Fitting a small helical binder to a VOC family protein

How can one binder suit both oily side chains and acids? The site on this target, a VOC family protein from Actinomycetota, offers aromatic and aliphatic groups on its strands, bordered by carboxylates on a loop and a helix. Covering the former releases water, while covering the latter is costly unless they find polar partners.

The target sequence: MPNELGYVIFYVADVRATVSFFANAFSMAAKFVTPENDYGELDTGSTTLAFAAISLGQDNLATAGGLTPIDAELPPVGASITVVTSDVPGTVSAALAVGGQLYVDPVDKPWGQTVAYIRDPNGILIEVATAVSA

The starting binder, 89 residues long: RTLPERLSDMVRSFIEHPAYRMESPPHIIKVIKRALNDPLVKGSGDVKLVGALKKALKYLENSDKVTEEELLDVMREALEAFESFFRSQ

Backbone model:
């Protein structure tokens, strides 16, 4: 049986605020955030988008040397997630209204996608794109 | 919020959320160790809470040698011990 991509987890300073950003920017359903504000999930289908407090990640990885948190004042780390939408300009506009930062304006690509990039308030790189051609 | 109150919430979240069980054990271990030295816990003389926390610590630290059901039972015992502890305060 093939393995599954079960979770994508980002380590952030404020889990509740980050869950709220994704819920509001992209109309995703918030699944839960723990009372200690140290873990939360969005209902994003078969792969779960999740956020954990930086301290959870540091503790979980302590013997290996921990992790480096994303820094919004620096260029994005070498990872992105893609939010697929039929309305790239509208989705970008909604994200900016709730604290997102525009990184690359929407552009129509030769292969037929419209693609933009934004960052969430933590500095996570988010591609906003129409579906890959069917 | 006191350290026992915060730890009891983490224990409840561990019981309630499978995904939290995946991410939380090293942090919960750290907080249990702090709680065992916390003035409110030590000053209470609550043998049941101290015993439950020591058992939870042992099971979390040896989670590769116990079943998930055994671990959850121990964490439920810890939550019950917290509930009794808060009633006696």
């Amino acid at each position: 049986m093939p393995n599954e991509l079960g979770y994508v987890i980002f380590y952030v300073a404020d889990v509740r605020a980050t869950v709220s950003f994704f819920a509001n920017a992209f109309s995703m359903a918030a699944k839960f955030v723990t009372p200690e504000n140290d873990y939360g999930e969005l209902d994003t289908g078969s792969t779960t988008l999740a956020f954990a407090a930086i301290s959870l990640g540091q503790d979980n990885l302590a013997t290996a040397g921990g992790l480096t948190p994303i820094d919004a004042e620096l260029p994005p780390v070498g990872a992105s997630i893609t939010v697929v939408t039929s309305d790239v300009p509208g989705t970008v506009s909604a994200a900016l209204a709730v604290g997102g930062q525009l990184y690359v304006d929407p552009v129509d690509k030769p292969w037929g996608q419209t693609v933009a990039y934004i960052r969430d308030p933590n500095g996570i790189l988010i591609e906003v794109a129409t579906a890959v051609s069917a | 919020r006191t350290l026992p109150e915060r730890l009891s919430d983490m224990v409840r979240s561990f019981i309630e959320h499978p995904a939290y069980r995946m991410e939380s054990p090293p942090h919960i271990i750290k907080v249990i160790k702090r709680a065992l030295n916390d003035p409110l816990v030590k000053g209470s003389g609550d043998v049941k809470l101290v015993g439950a926390l020591k058992k939870a610590l042992k099971y979390l630290e040896n989670s590769d040698k116990v079943t998930e059901e055994e671990l959850l039972d121990v964490m439920r015992e810890a939550l019950e011990a917290f509930e009794s502890f808060f009633r006696s305060q």

All structures and outcomes here are computed predictions, and none has been measured. Every change is in the binder, and each mutant is built from and compared with the reference, the best design so far.

What happens on changing Lys58 to Glu, in the fourth helix and out of steady contact with the target? The modelled interaction stays about the same. Glu58 finds no partner either, which probably explains why reversing the charge matters so little. The reference stands.

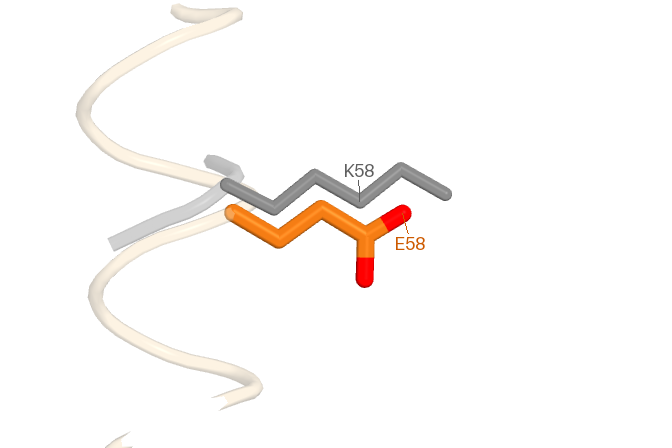
Lys58 to Glu, with no target residue near enough to draw; close-ups show old side chains in gray, new ones in orange and target residues in blue. Dashes in these pictures mark polar contacts in a single prediction; the text follows the consensus of the predictions, so the two can differ.

What about His17 to Leu, at a loop position that rests on the target's Phe32? The modelled interaction gets weaker, and the mutant is dropped. It has no reliable placement on the target, though a flat ring may suit Phe32 better than a branched chain.

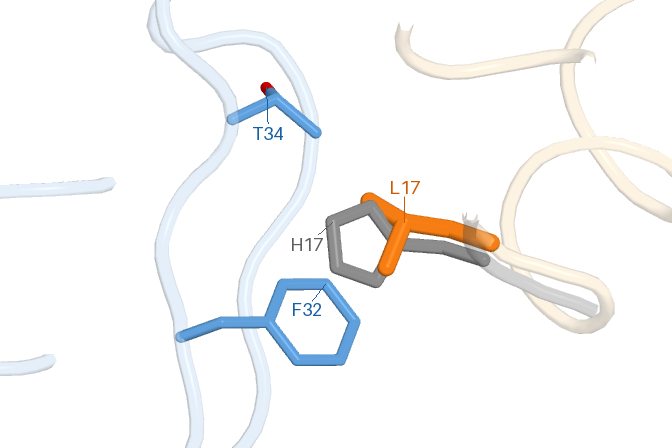
His17 to Leu, near target Phe32 and Thr34.

How does His27 to Lys fare, where the second helix touches target Leu56 and hydrogen bonds to Asp59? The modelled interaction gets stronger, making this the reference. Lys27 keeps Leu56 and forms salt bridges with target Glu36 and Asp38, probably because its long, positive side chain can reach both acids. The binder's Asp9 also no longer sits close to the like charge of Glu36.

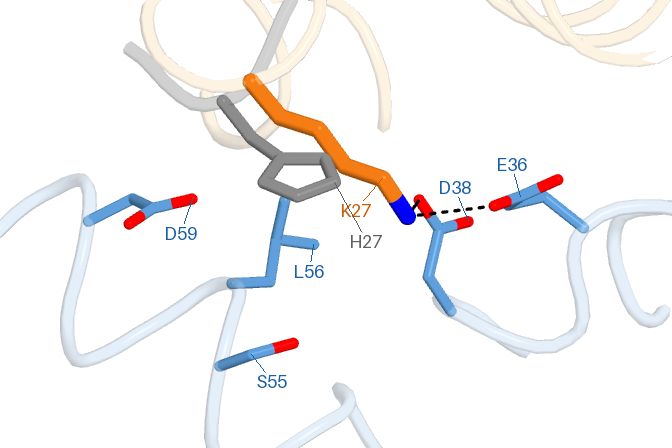
His27 to Lys, with target Glu36, Asp38, Leu56 and Asp59.

What does His17 to Tyr do to the contact with target Phe32? The modelled interaction holds about steady, so the reference stays. Tyr17 also lies against Phe32, and one ring apparently serves much like the other.

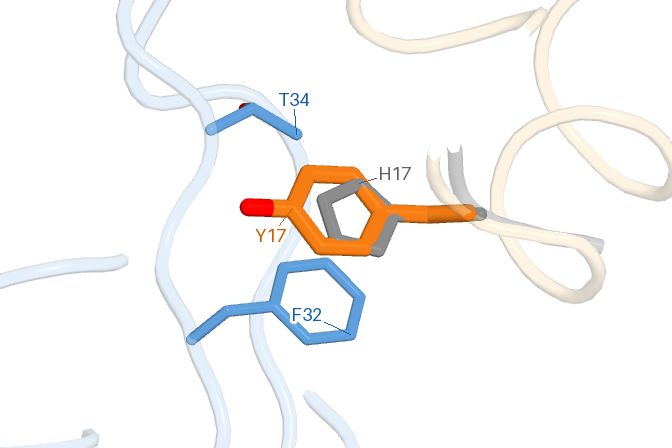
His17 to Tyr, beside target Phe32 and Thr34.

What if His17 to Tyr comes with Ala19 to Gly, removing a methyl group that touches target Tyr7 and Tyr39? The modelled interaction gets stronger, and both changes enter the reference. Tyr17 keeps Phe32, Gly19 only grazes the tyrosines and Glu41, and the binder's Glu23 gains contact with target Ile9. Since Tyr17 alone makes little difference, glycine is the likely contributor, perhaps letting the helix settle closer.

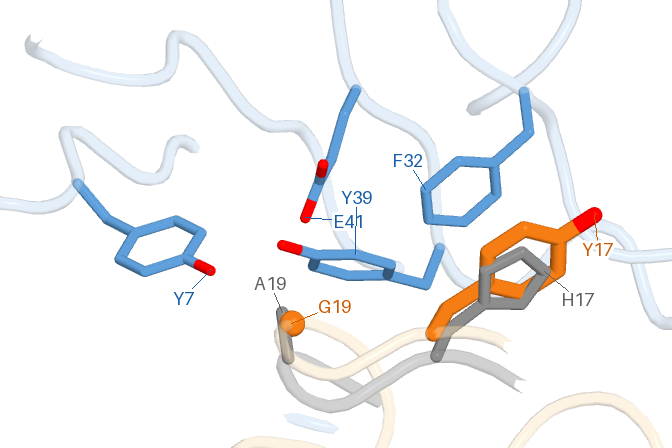
Ala19 to Gly and His17 to Tyr, with target Tyr7, Phe32, Tyr39 and Glu41.

What follows from Ser13 to Asn, Pro18 to Arg, Tyr20 to Leu and Pro26 to Gly? On the target, Ser13 touches Thr34, Pro18 grazes Tyr7, and Pro26 meets Asp59 and Asn60, while Tyr20 lies against Thr34, Asp38 and Tyr39 and hydrogen bonds to Asp38. The modelled interaction gets much weaker, with no dependable pose. Losing the well-connected Tyr20 is one possible cause among four.

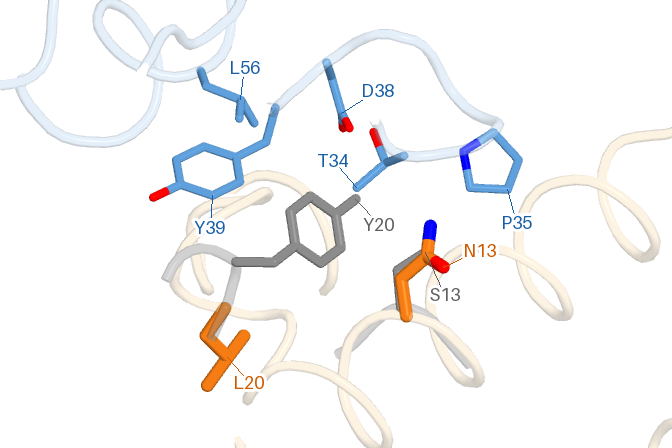
Tyr20 to Leu and Ser13 to Asn, overlaid on the reference pose near target Thr34, Asp38 and Tyr39.

How about Tyr20 to His with Met22 to Leu, at residues touching target Asp38 and Tyr7 respectively? This pair makes the modelled interaction far weaker. His20 keeps the hydrogen bond but packs less against Asp38, Leu22 still meets Tyr7, and the binder's Glu23 loses target Tyr39 and Asn60. The smaller ring may shift the helix, though Leu22 could share responsibility.

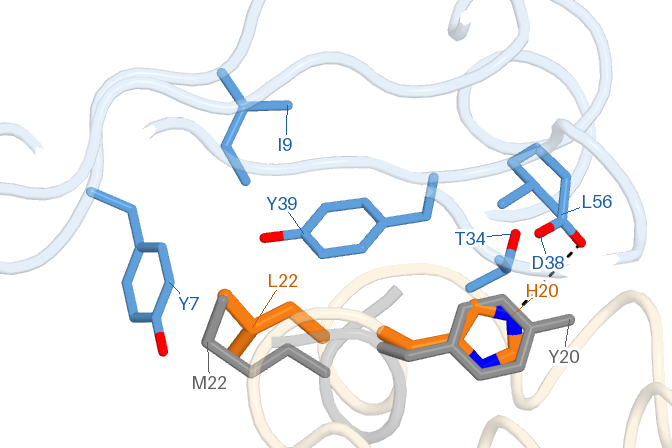
Tyr20 to His and Met22 to Leu, with target Tyr7, Thr34, Asp38 and Tyr39.

What comes of Glu23 to Leu, Pro26 to Asn, Ser44 to Ala and Lys58 to Glu? Glu23 lies against target Ile9, Tyr39 and Leu56 and hydrogen bonds to Tyr11, Pro26 touches Asp59 and Asn60, and the other two make no steady contact. The modelled interaction gets stronger, and all four pass into the reference. Leu23 gives up the Tyr11 bond but keeps the packing and a backbone hydrogen bond to Asn60, to which Asn26 now bonds too. A hydrocarbon probably suits this oily patch better than an acid, though no single change can be credited.

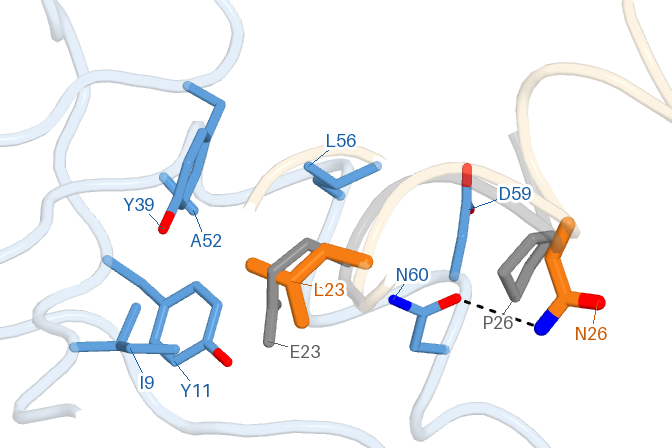
Glu23 to Leu and Pro26 to Asn, with target Ile9, Tyr11, Tyr39, Leu56 and Asn60.

What is the effect of Asp9 to Phe, Gly19 to Tyr, Asn26 to Asp and Lys30 to His? The old residues respectively touch target Pro35, graze the strands, bond to Asn60 and form a salt bridge with Asp59. The modelled interaction becomes much weaker. Phe9 keeps Pro35 and Tyr19 meets Tyr7, Ile9 and Tyr39, but the Asn60 bonds and the Asp59 bridge disappear. Bulk at 19 may prop the helix away, and Asp26 puts one acid against another, Asp59.

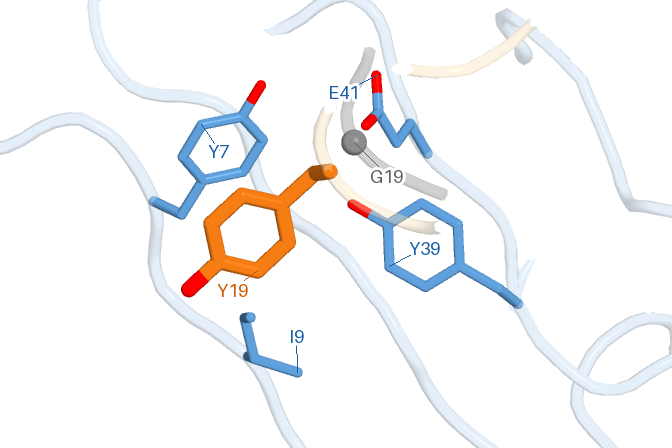
Gly19 to Tyr, facing target Tyr7, Ile9, Tyr39 and Glu41.

What about Arg6 to Tyr, Tyr20 to Trp, Leu23 to His and Lys27 to Met? Arg6 and Lys27 pair with target Glu36, while Tyr20 and Leu23 flank Tyr39. The result is a far weaker modelled interaction and an uncertain placement. Removing two positive charges while altering the central packing offers several plausible causes.

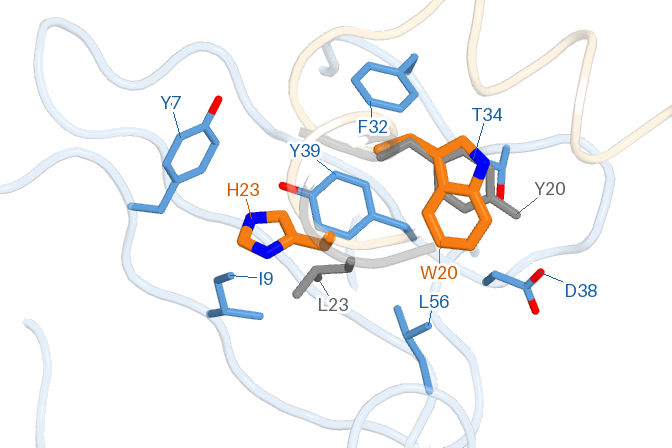
Tyr20 to Trp and Leu23 to His, with target Ile9, Asp38, Tyr39 and Leu56.

How do Arg1 to Met and Lys27 to Gln fare, when both old residues form salt bridges with target Glu36? The modelled interaction gets much weaker. Met1 has no steady partner, Gln27 only brushes Leu56 and Asp59, and the binder's Arg6 loses its bridge too. The acidic loop is probably left short of countercharge.

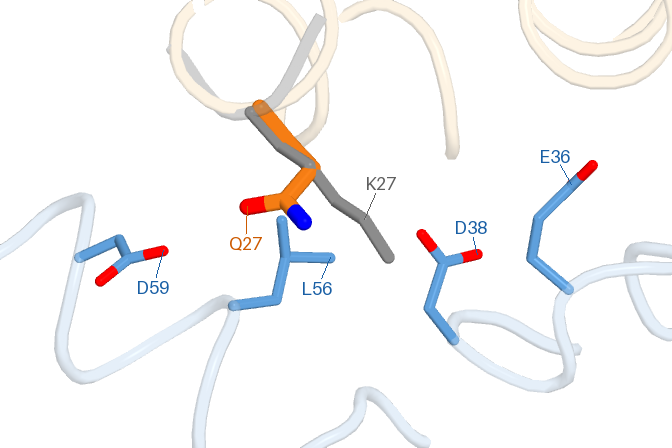
Lys27 to Gln, with target Glu36, Asp38, Leu56 and Asp59.

What does Tyr20 to Leu do alone, replacing the ring that spans target Thr34, Asp38 and Tyr39? The modelled interaction again gets much weaker. Leu20 retains only Tyr39, and the binder's hydrogen bonds to Asn60 give way to ones with Asp59. Tyrosine's reach and hydroxyl together seem to hold the helix in position.

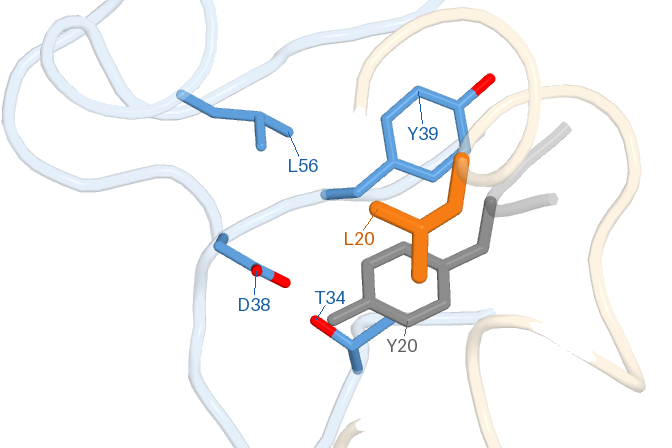
Tyr20 to Leu, with target Thr34, Asp38, Tyr39 and Leu56.

And Arg6 to Lys with Tyr20 to Asn, at residues bonded to target Glu36 and Asp38 respectively? The modelled interaction is far weaker, and no trustworthy pose emerges. Lysine preserves the charge, so suspicion falls more on the short asparagine, although the two are not separated.

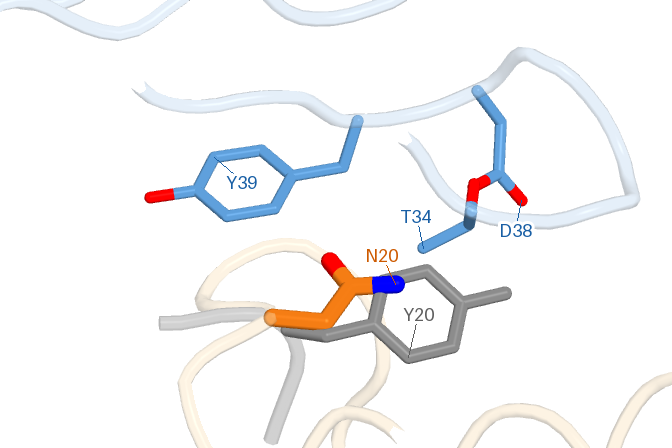
Tyr20 to Asn, near target Thr34, Asp38 and Tyr39.

What happens with Arg1 to Ser, Ser13 to Gly, Pro18 to Glu and Leu23 to Ile? In order, the old residues meet target Glu36, Thr34, Tyr7 (faintly) and the patch around Ile9. The modelled interaction gets much weaker. With no reliable pose, contacts cannot explain this, but the mutant shifts charge toward negative and puts less helix-friendly residues at 13 and 23.

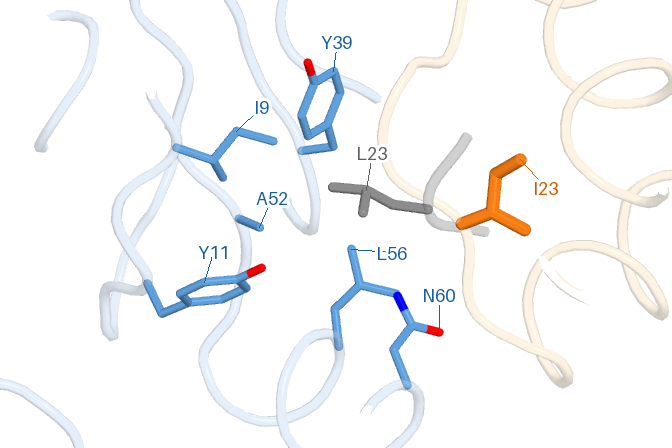
Leu23 to Ile, with target Ile9, Tyr39, Leu56 and Asn60.

What about Tyr17 to Leu, exchanging the ring that rests on target Phe32? The modelled interaction gets weaker. Leu17 still touches Phe32, so contacts alone give no explanation, but leucine has now trailed both histidine and tyrosine, suggesting a preference for a ring.

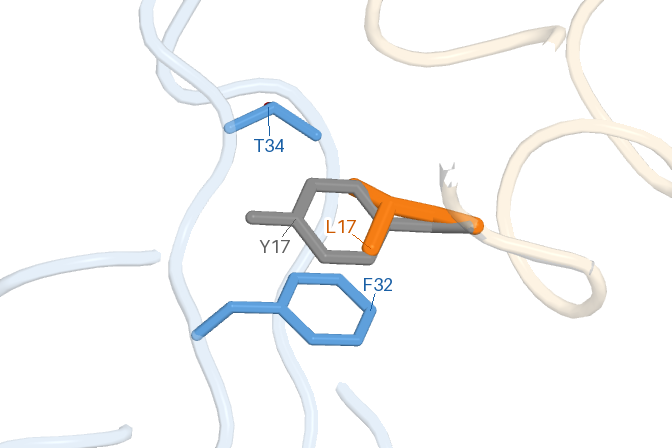
Tyr17 to Leu, beside target Phe32 and Thr34.

What if Tyr17 to Leu joins Arg1 to Lys, Pro18 to Ile and Lys27 to Tyr? These positions meet target Phe32, Glu36, Tyr7 and the Glu36 and Asp38 pair. A much weaker modelled interaction follows, without a clear pose. Leu17 is already unfavorable alone, and losing the charge at 27 probably adds to the cost.

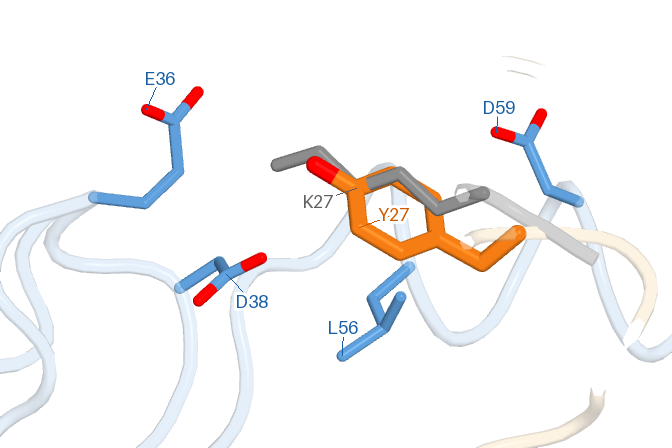
Lys27 to Tyr, overlaid on the reference pose near target Glu36, Asp38, Leu56 and Asp59.

How do Tyr17 to Arg and Tyr20 to Trp fare, replacing the partners of target Phe32 and Asp38? The modelled interaction gets weaker. Both new residues keep the packing, but Trp20 lacks the Asp38 hydrogen bond and the binder's Lys27 loses Glu36. A large ring may partly stand in for Tyr20, though Arg17 clouds the comparison.

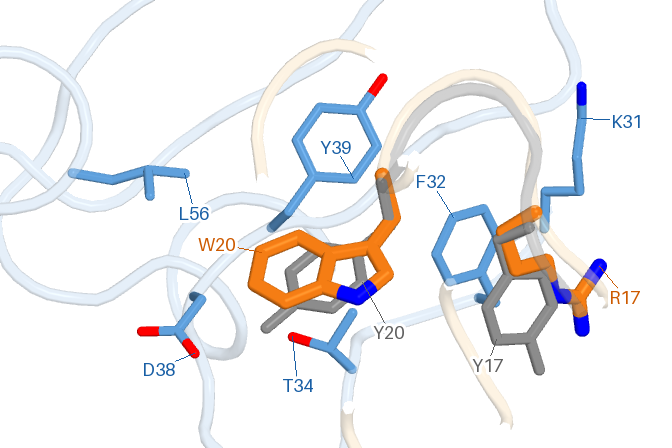
Tyr20 to Trp and Tyr17 to Arg, with target Phe32, Thr34, Asp38 and Tyr39.

What results from Arg6 to Asp, Met10 to Arg, Tyr17 to Ser and Lys27 to Glu? Tyr17 touches target Phe32, and the other three contact Glu36. The modelled interaction gets far weaker. Ser17 keeps Phe32 and Arg10 forms a salt bridge with Asp38, but Asp6 sits near Glu36 and Glu27 near Asp59. Repulsion likely outweighs the new bridge.

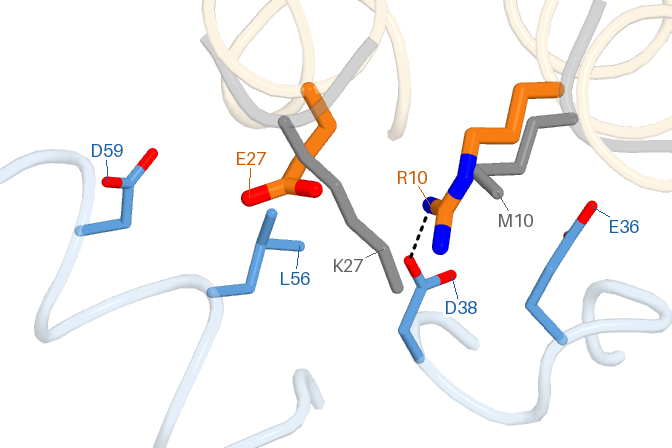
Lys27 to Glu and Met10 to Arg, with target Glu36, Asp38 and Asp59.

What of Arg1 to Gln, Asn26 to Ala, Lys27 to Leu and Lys30 to Arg, at residues bonded to target Glu36, Asn60, both loop acids and Asp59 respectively? The modelled interaction is much weaker. Arg30 keeps its bridge, but Gln1 only grazes Glu36, Ala26 rests on Asp59, and Leu27 retains just Leu56. Packing apparently cannot replace the lost polar bonds.

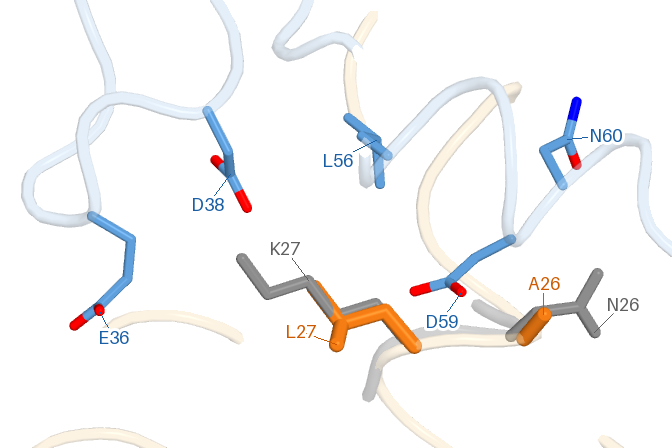
Lys27 to Leu and Asn26 to Ala, with target Glu36, Asp38, Leu56, Asp59 and Asn60.

The best design overall carries Tyr17, Gly19, Leu23, Asn26, Lys27, Ala44 and Glu58. Its modelled interaction is much stronger than that of the starting binder, and its interface is predicted with confidence.

Its sequence: RTLPERLSDMVRSFIEYPGYRMLSPNKIIKVIKRALNDPLVKGAGDVKLVGALKKALEYLENSDKVTEEELLDVMREALEAFESFFRSQ

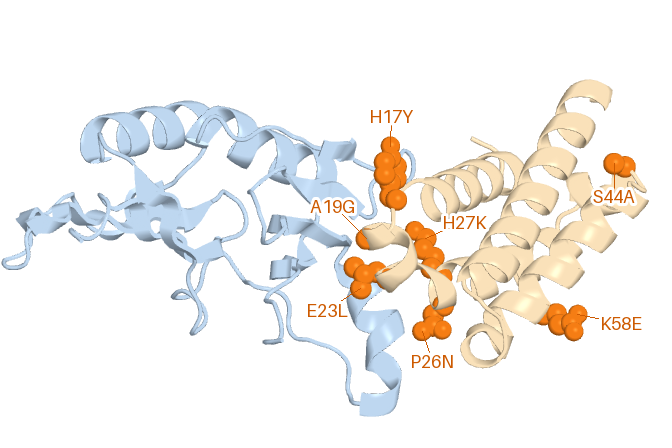
The final complex, with the target pale blue, the binder pale orange and side chains that differ from the start as orange spheres.

So what does this target want? The predictions favor an interface carried by the binder's second helix, with Tyr20 spanning target Thr34, Asp38 and Tyr39, and Lys27 reaching Glu36 and Asp38. They favor a ring at 17 against Phe32 and a tiny residue at 19. With less certainty, since these were never changed alone, they favor leucine at 23 on the oily patch, a hydrogen bond from 26 to Asn60, and positive side chains at 1, 6 and 30 facing Glu36 and Asp59. The predictions argue against replacing Tyr20, removing the charge at 27, putting leucine at 17 and, more tentatively, adding bulk at 19 or placing acids beside the target's own.